# Reading a nanobody's interface with a bacterial toxin

The target is a toxin from Alphaproteobacteria: MGQFRLTLQAEGDLDRIGAYTLEKWGMDQAIRYLTELDQTFAALAQTTALGKDRTDLRPGLISCSCNRHMIFFRRSGQGDVEILRILHERMDFDRHL

The starting binder is a nanobody (VHH) of 119 residues: QVQLQESGGGLVQAGGSLRLSCAASGYIERILLAAWYRQAPGKEREFVAAIMRSGRTVYADSVKGRFTISRDNAKNTVYLQMNSLKPEDTAVYYCAALVTVGGKPYEYWGQGTQVTVSS

Predicted complex (target, then binder):
Amino acid sequence: MGQFRLTLQAEGDLDRIGAYTLEKWGMDQAIRYLTELDQTFAALAQTTALGKDRTDLRPGLISCSCNRHMIFFRRSGQGDVEILRILHERMDFDRHL
Amino acid sequence: QVQLQESGGGLVQAGGSLRLSCAASGYIERILLAAWYRQAPGKEREFVAAIMRSGRTVYADSVKGRFTISRDNAKNTVYLQMNSLKPEDTAVYYCAALVTVGGKPYEYWGQGTQVTVSS
């Protein structure tokens, strides 16, 4: 069973999403959204069946959607997951990676 | 297993200050966010302030400029500094946190601490 971690950039993305959701839709929605993201990170670390190859954007890059966001990550040879960015689905991914 | 305990409440005159603490105990992997709520008698519980994992904060309009949320990661403790207190701030203050335990996030709440602001 692999583990996951977030880069500093991904931590900032997560904080921005959490704060924005809280401000716009309230605490219940922020908790729900952060819970779904965290559960997705854990699932990515538990299996290699999830994720879409995004070598078209960057070498070794993988993506997985969660609600209105796209999670960009990579896997190590030992199965660990590093979450690189969490970007809104409508963003130009190439510009923001 | 995870428990949140508030402290620092009490009676204070209008214009005064109090500092609330919320100490988290138990096995904690990650705190995804922490927040303060309050509930006055006969009213619904309302959001006061939140702090995200990397330190970004959000405040209710009614407390902006007067209250400051902060955290001490070494102590697993969240603070609410309350300045320029008004009688309207009288309420039971609750700490809440979204905490990862065993790889899964759970919502925890404290039992509350009373803040009474006299005119």

The site is mostly helical. On one stretch, target Glu11 and Asp15 lead into Gly18, Ala19 and Leu22, facing the binder's CDR2 loop. On another, hydrophobic target Met27, Ile31 and Leu34 lead into Thr35, Asp38 and Gln39, facing CDR1 and CDR3. Target Phe4 joins from a strand. Numbering is sequential along each chain and follows no antibody scheme.

Every structure and binding outcome here comes from computation, and none from experiment. Each candidate is built on the current lead, initially the starting binder.

## A50D and S54K

Judge the A50D/S54K candidate: does predicted binding drop? Yes, steeply.

In the current lead, binder Ala50 grazes target Leu22 and Met27, while binder Ser54 hydrogen-bonds to target Asp15. The candidate cannot be placed reliably, so its contacts are unknown. A charge beside hydrophobic residues or the loss of serine's hydroxyl could be responsible.

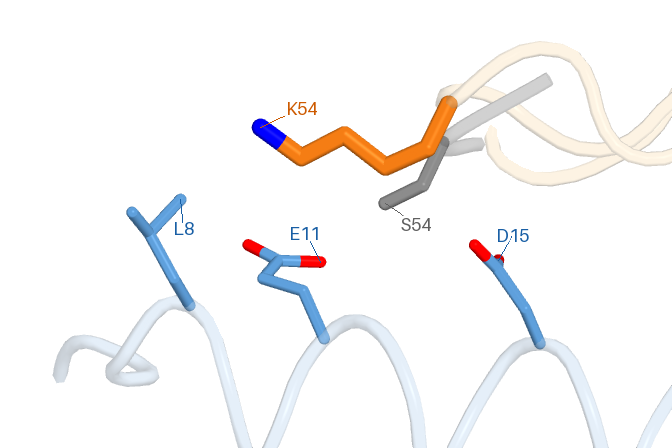
S54K is shown near target Leu8, Glu11 and Asp15, with the old side chain gray, the new one orange and target residues blue. Each close-up shows one of several predicted models, with close polar atoms joined by dashes; the description keeps to bonds found in a majority of the models.

## R30N and R53W

In predicted binding, is R30N/R53W an improvement or a regression? A large regression.

Binder Arg30 rests against target Phe4 and forms a salt bridge with target Asp38, and binder Arg53 pairs with target Glu11. Neither replacement carries a charge, and no dependable model of the complex emerges. The two edits' effects cannot be separated.

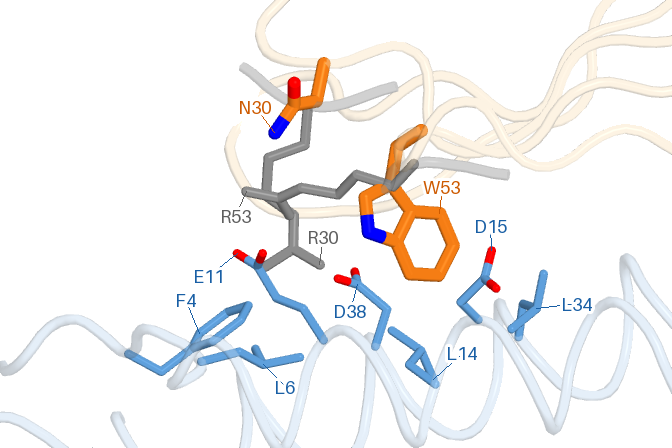
R30N and R53W appear with target residues including Phe4, Glu11 and Asp38.

## L32W

Would you keep L32W or drop it? Drop it; modelled binding suffers.

In CDR1, binder Leu32 lies against target Asp38, whereas tryptophan meets target Leu14. Some contacts form elsewhere, but binder Arg30 leaves target Phe4, suggesting that the bulky ring disturbs its own loop.

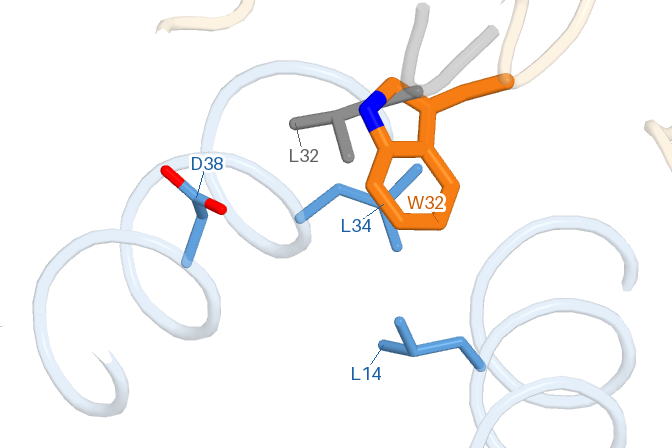
L32W is drawn with target Leu14, Leu34 and Asp38.

## L33M and R56H

Consider L33M with R56H: does computed binding fall? No, it holds about steady, and the current lead stays.

Methionine at binder position 33 covers target Met27 and Leu34, as leucine does. Binder His56 avoids arginine's closeness to the positive target Arg16 and adds a backbone hydrogen bond to target Asp15, but gives up target Ala19. Gains and losses may cancel.

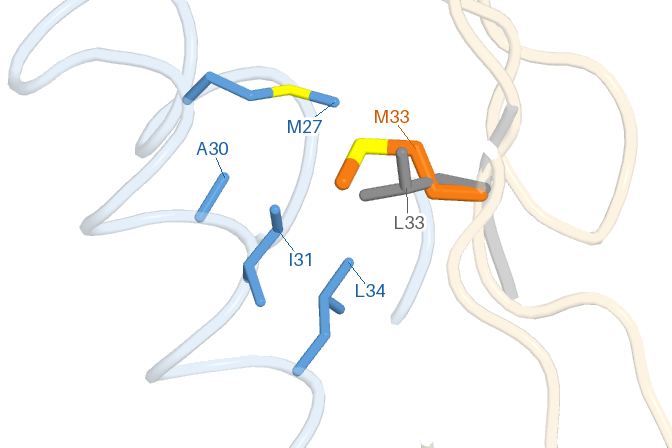
L33M is shown among target Met27, Ala30, Ile31 and Leu34.

## M52Y

Does M52Y improve on the current lead or fall behind it? It falls far behind in predicted binding.

Binder Met52, in CDR2, lies across target Asp15, Gly18 and Ala19. With tyrosine there, the binder has no trustworthy placement, so there are no new contacts to explain the loss.

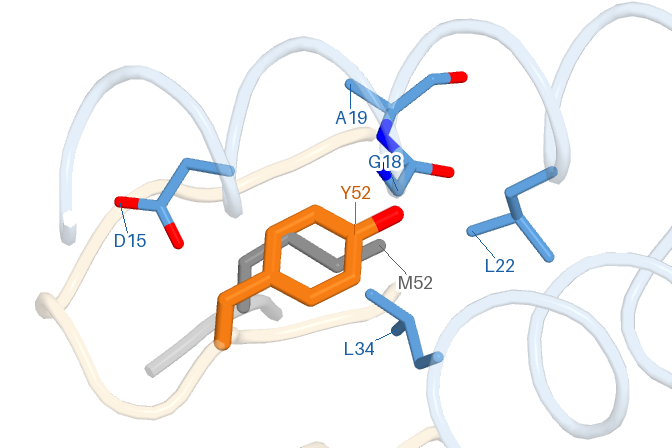
M52Y appears beside target Asp15, Gly18, Ala19, Leu22 and Leu34.

## M52F

Would you keep or discard M52F? Keep it; predicted binding improves, making this the current lead.

Binder Phe52 retains methionine's contacts and also reaches target Leu22 and Leu34. Small target Gly18 and Ala19 probably leave room for a flat ring to span both helical stretches. Tyrosine differs only by a hydroxyl, so its result suggests that this spot cannot accommodate that group's polarity or added length.

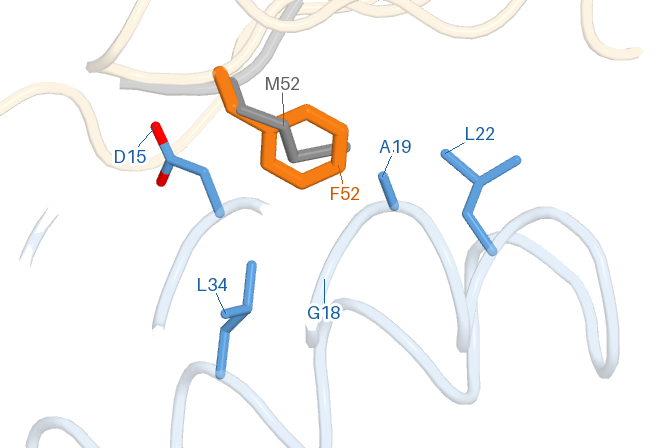
M52F is drawn with target Asp15, Gly18, Ala19, Leu22 and Leu34.

## F52Y and G103E

Judge F52Y with G103E: is binding expected to drop? Yes, sharply.

The edits add a hydroxyl to binder Phe52 and put an acid at binder Gly103, which skims target Asp38 and Ala42. No reliable complex results. Repulsion from target Asp38 may contribute, although the earlier tyrosine candidate suggests that F52Y could suffice.

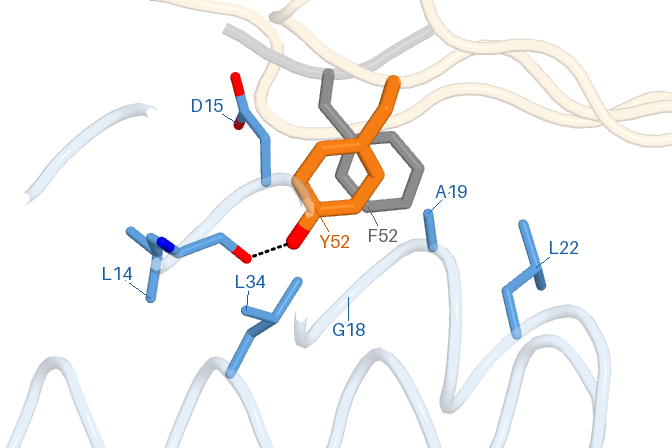
F52Y is shown with target residues including Gly18, Leu22 and Leu34.

## R53I

For modelled binding, is R53I an improvement or a regression? An improvement, and it joins M52F in the current lead.

Binder position 53 trades its salt bridge to target Glu11 for close packing against that residue, keeping its backbone hydrogen bond to target Asp15. Binder Ser54 now touches target Glu11, and binder Arg56 gains a backbone bond to target Asp15. A better-seated CDR2 may outweigh the lost charge pair.

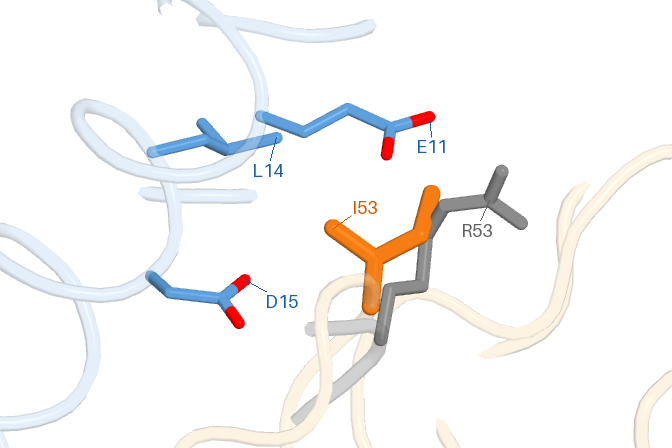
R53I appears near target Glu11, Leu14 and Asp15.

## L98N

Should L98N be kept or dropped? Dropped; computed binding suffers badly.

In CDR3, binder Leu98 contacts target Ile31, while asparagine hydrogen-bonds to target Thr35 instead. Binder Ile53 and Ser54 also lose their backbone bonds to target Asp15. The new polar contact apparently cannot repay the lost hydrophobic one and the loosened CDR2.

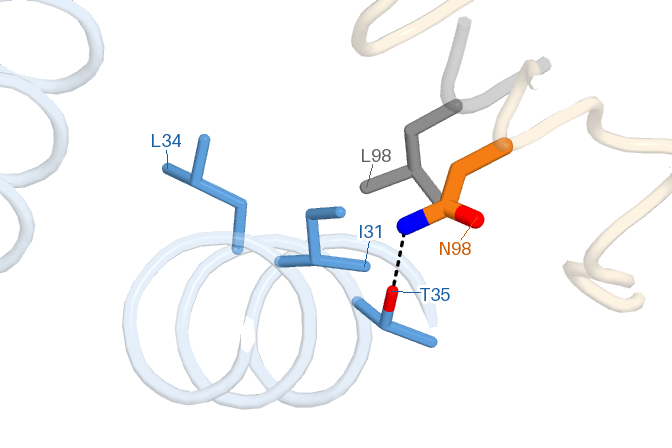
L98N is drawn with target Ile31, Leu34 and Thr35.

## L32V and G55N

Take L32V with G55N: does predicted binding decline? Yes, by a wide margin.

Binder Val32 meets target Leu34 in place of Asp38. Binder Gly55 makes a backbone hydrogen bond to target Asp15, which asparagine only brushes, and the neighbouring binder Arg56 loses its backbone bond too. Glycine may allow a loop shape that these bonds need, but neither edit is tested alone.

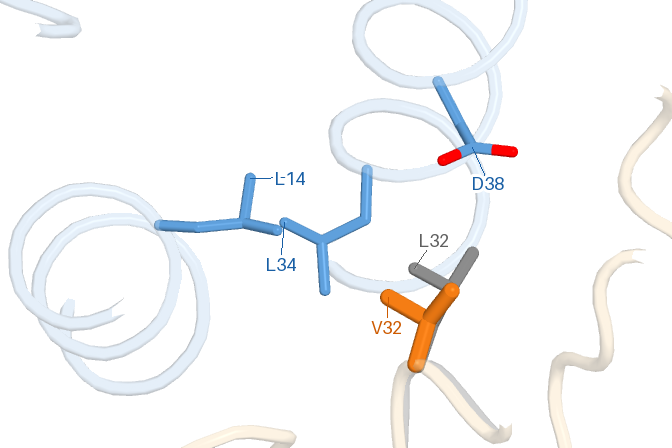
L32V is shown beside target Leu14, Leu34 and Asp38.

## P105A

Is P105A a step forward or back from the current lead? A step back in expected binding.

Binder Pro105, in CDR3, nestles against target Thr35, Asp38 and Gln39. Alanine scarcely reaches Thr35 and Asp38, and binder Thr100 loses a hydrogen bond to target Asp38. Proline probably supplies both contact surface and loop rigidity.

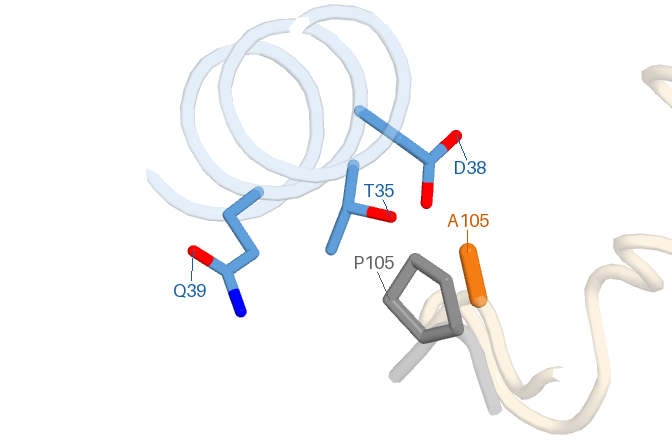
P105A appears with target Thr35, Asp38 and Gln39.

## V58F

Would you keep V58F or drop it? Drop it; predicted binding is much weaker.

Binder Val58 fits against target Ala19, Leu22 and Glu23. Phenylalanine loses the Ala19 contact, and binder Arg56 loses its backbone bond to target Asp15. The larger ring may prop this end of CDR2 away from the helix.

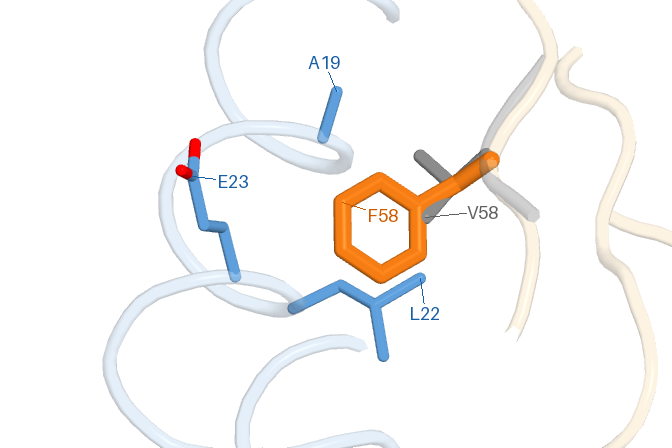
V58F is drawn near target Ala19, Leu22 and Glu23.

## F52L

Judge the F52L candidate: does modelled binding drop? Yes, heavily.

Binder Leu52 still touches target Asp15, Gly18 and Ala19, but falls short of target Leu22 and Leu34. Hydrophobicity alone seems insufficient here without phenylalanine's reach and shape.

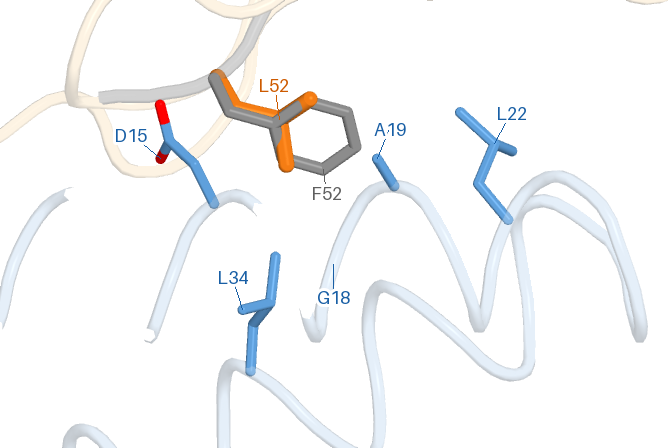
F52L is shown with target Asp15, Gly18, Ala19, Leu22 and Leu34.

## R30T and L33V

In computed binding, is R30T/L33V an improvement or a regression? A severe regression.

Both edits shorten CDR1 side chains. Binder Thr30 makes no lasting contact, forfeiting arginine's hold on target Phe4 and Asp38. Binder Val33 keeps target Met27 but loses target Leu34. Either loss could matter.

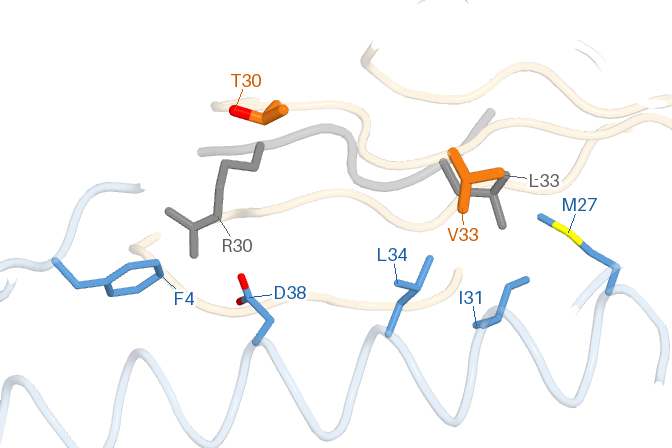
R30T and L33V appear with target Phe4, Met27, Ile31, Leu34 and Asp38.

## L32K

Is L32K one to keep or to drop? One to drop; predicted binding suffers greatly.

Binder Lys32 turns leucine's simple contact with target Asp38 into a salt bridge. However, binder Arg30 abandons target Asp38 and Phe4 for target Glu11, and binder Leu33 loses target Leu34. The lysine appears to displace an existing partner, at a cost to nearby packing.

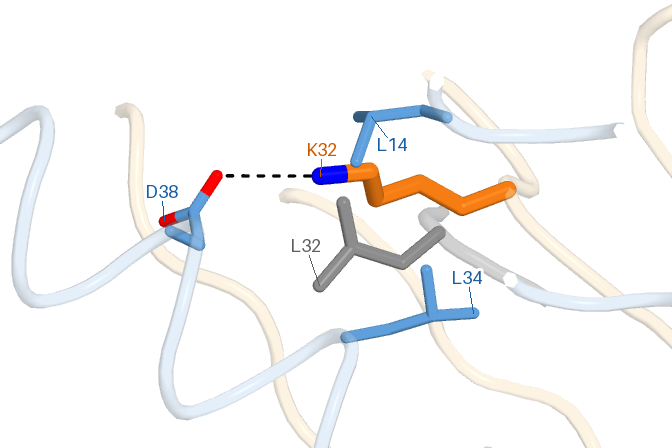
L32K is drawn beside target Leu14, Leu34 and Asp38.

## R56S and E107Y

Consider R56S with E107Y: does predicted binding fall? No, it climbs, and both edits enter the current lead.

Binder Ser56 keeps the backbone bond to target Asp15, adds a side-chain hydrogen bond to it, and removes a positive charge near target Arg16. In CDR3, binder Tyr107 touches target Ile31 as glutamate does, and its ring may better suit that hydrophobic partner. Either edit or both could account for the gain.

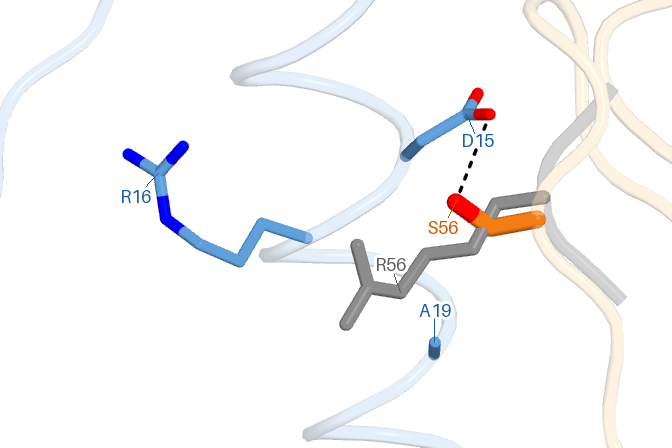
R56S is shown near target Asp15, Arg16 and Ala19.

## M52F, R53I, R56S and E107Y together

The best design carries these four edits and is predicted to bind far better than the starting binder.

Its sequence is: QVQLQESGGGLVQAGGSLRLSCAASGYIERILLAAWYRQAPGKEREFVAAIFISGSTVYADSVKGRFTISRDNAKNTVYLQMNSLKPEDTAVYYCAALVTVGGKPYYYWGQGTQVTVSS

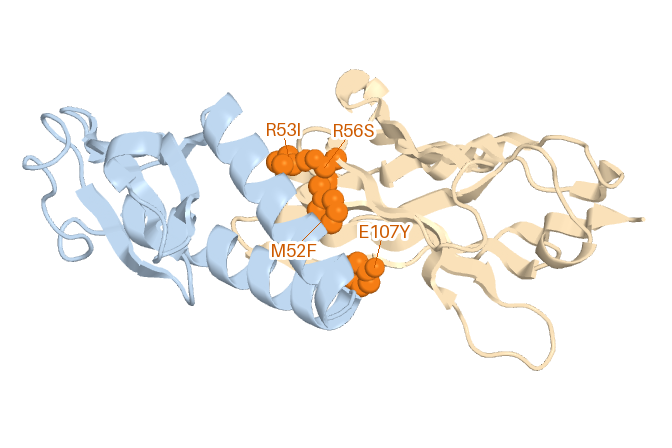
The whole final complex shows the target in pale blue and the binder in pale orange, with side chains that differ from the start as orange spheres.

## What this target wants from a binder

The predictions favor a CDR2 that hydrogen-bonds closely around target Asp15, with isoleucine at binder position 53 followed by small residues: Ser54, Gly55 and Ser56. Binder position 52 does best with phenylalanine, which reaches target Leu22 and Leu34, while position 58 prefers compact valine to a ring.

Around target Met27, Ile31 and Leu34, the favored design offers hydrophobic or aromatic side chains: binder Leu33, Leu98 and Tyr107, plus the unedited framework residues Tyr37 and Phe47. Near target Asp38, it keeps binder Arg30 as the salt-bridge partner, supported by Leu32, Thr100 and Pro105. Evidence for binder positions 30, 33, 54 to 56 and 107 comes from paired edits and is less certain.

The predictions disfavor tyrosine or leucine at binder position 52, tryptophan or lysine at 32, a polar amide at 98 and alanine at 105. Although the site is rich in acids, they do not reward a new salt bridge or hydrogen bond that comes at the expense of established packing.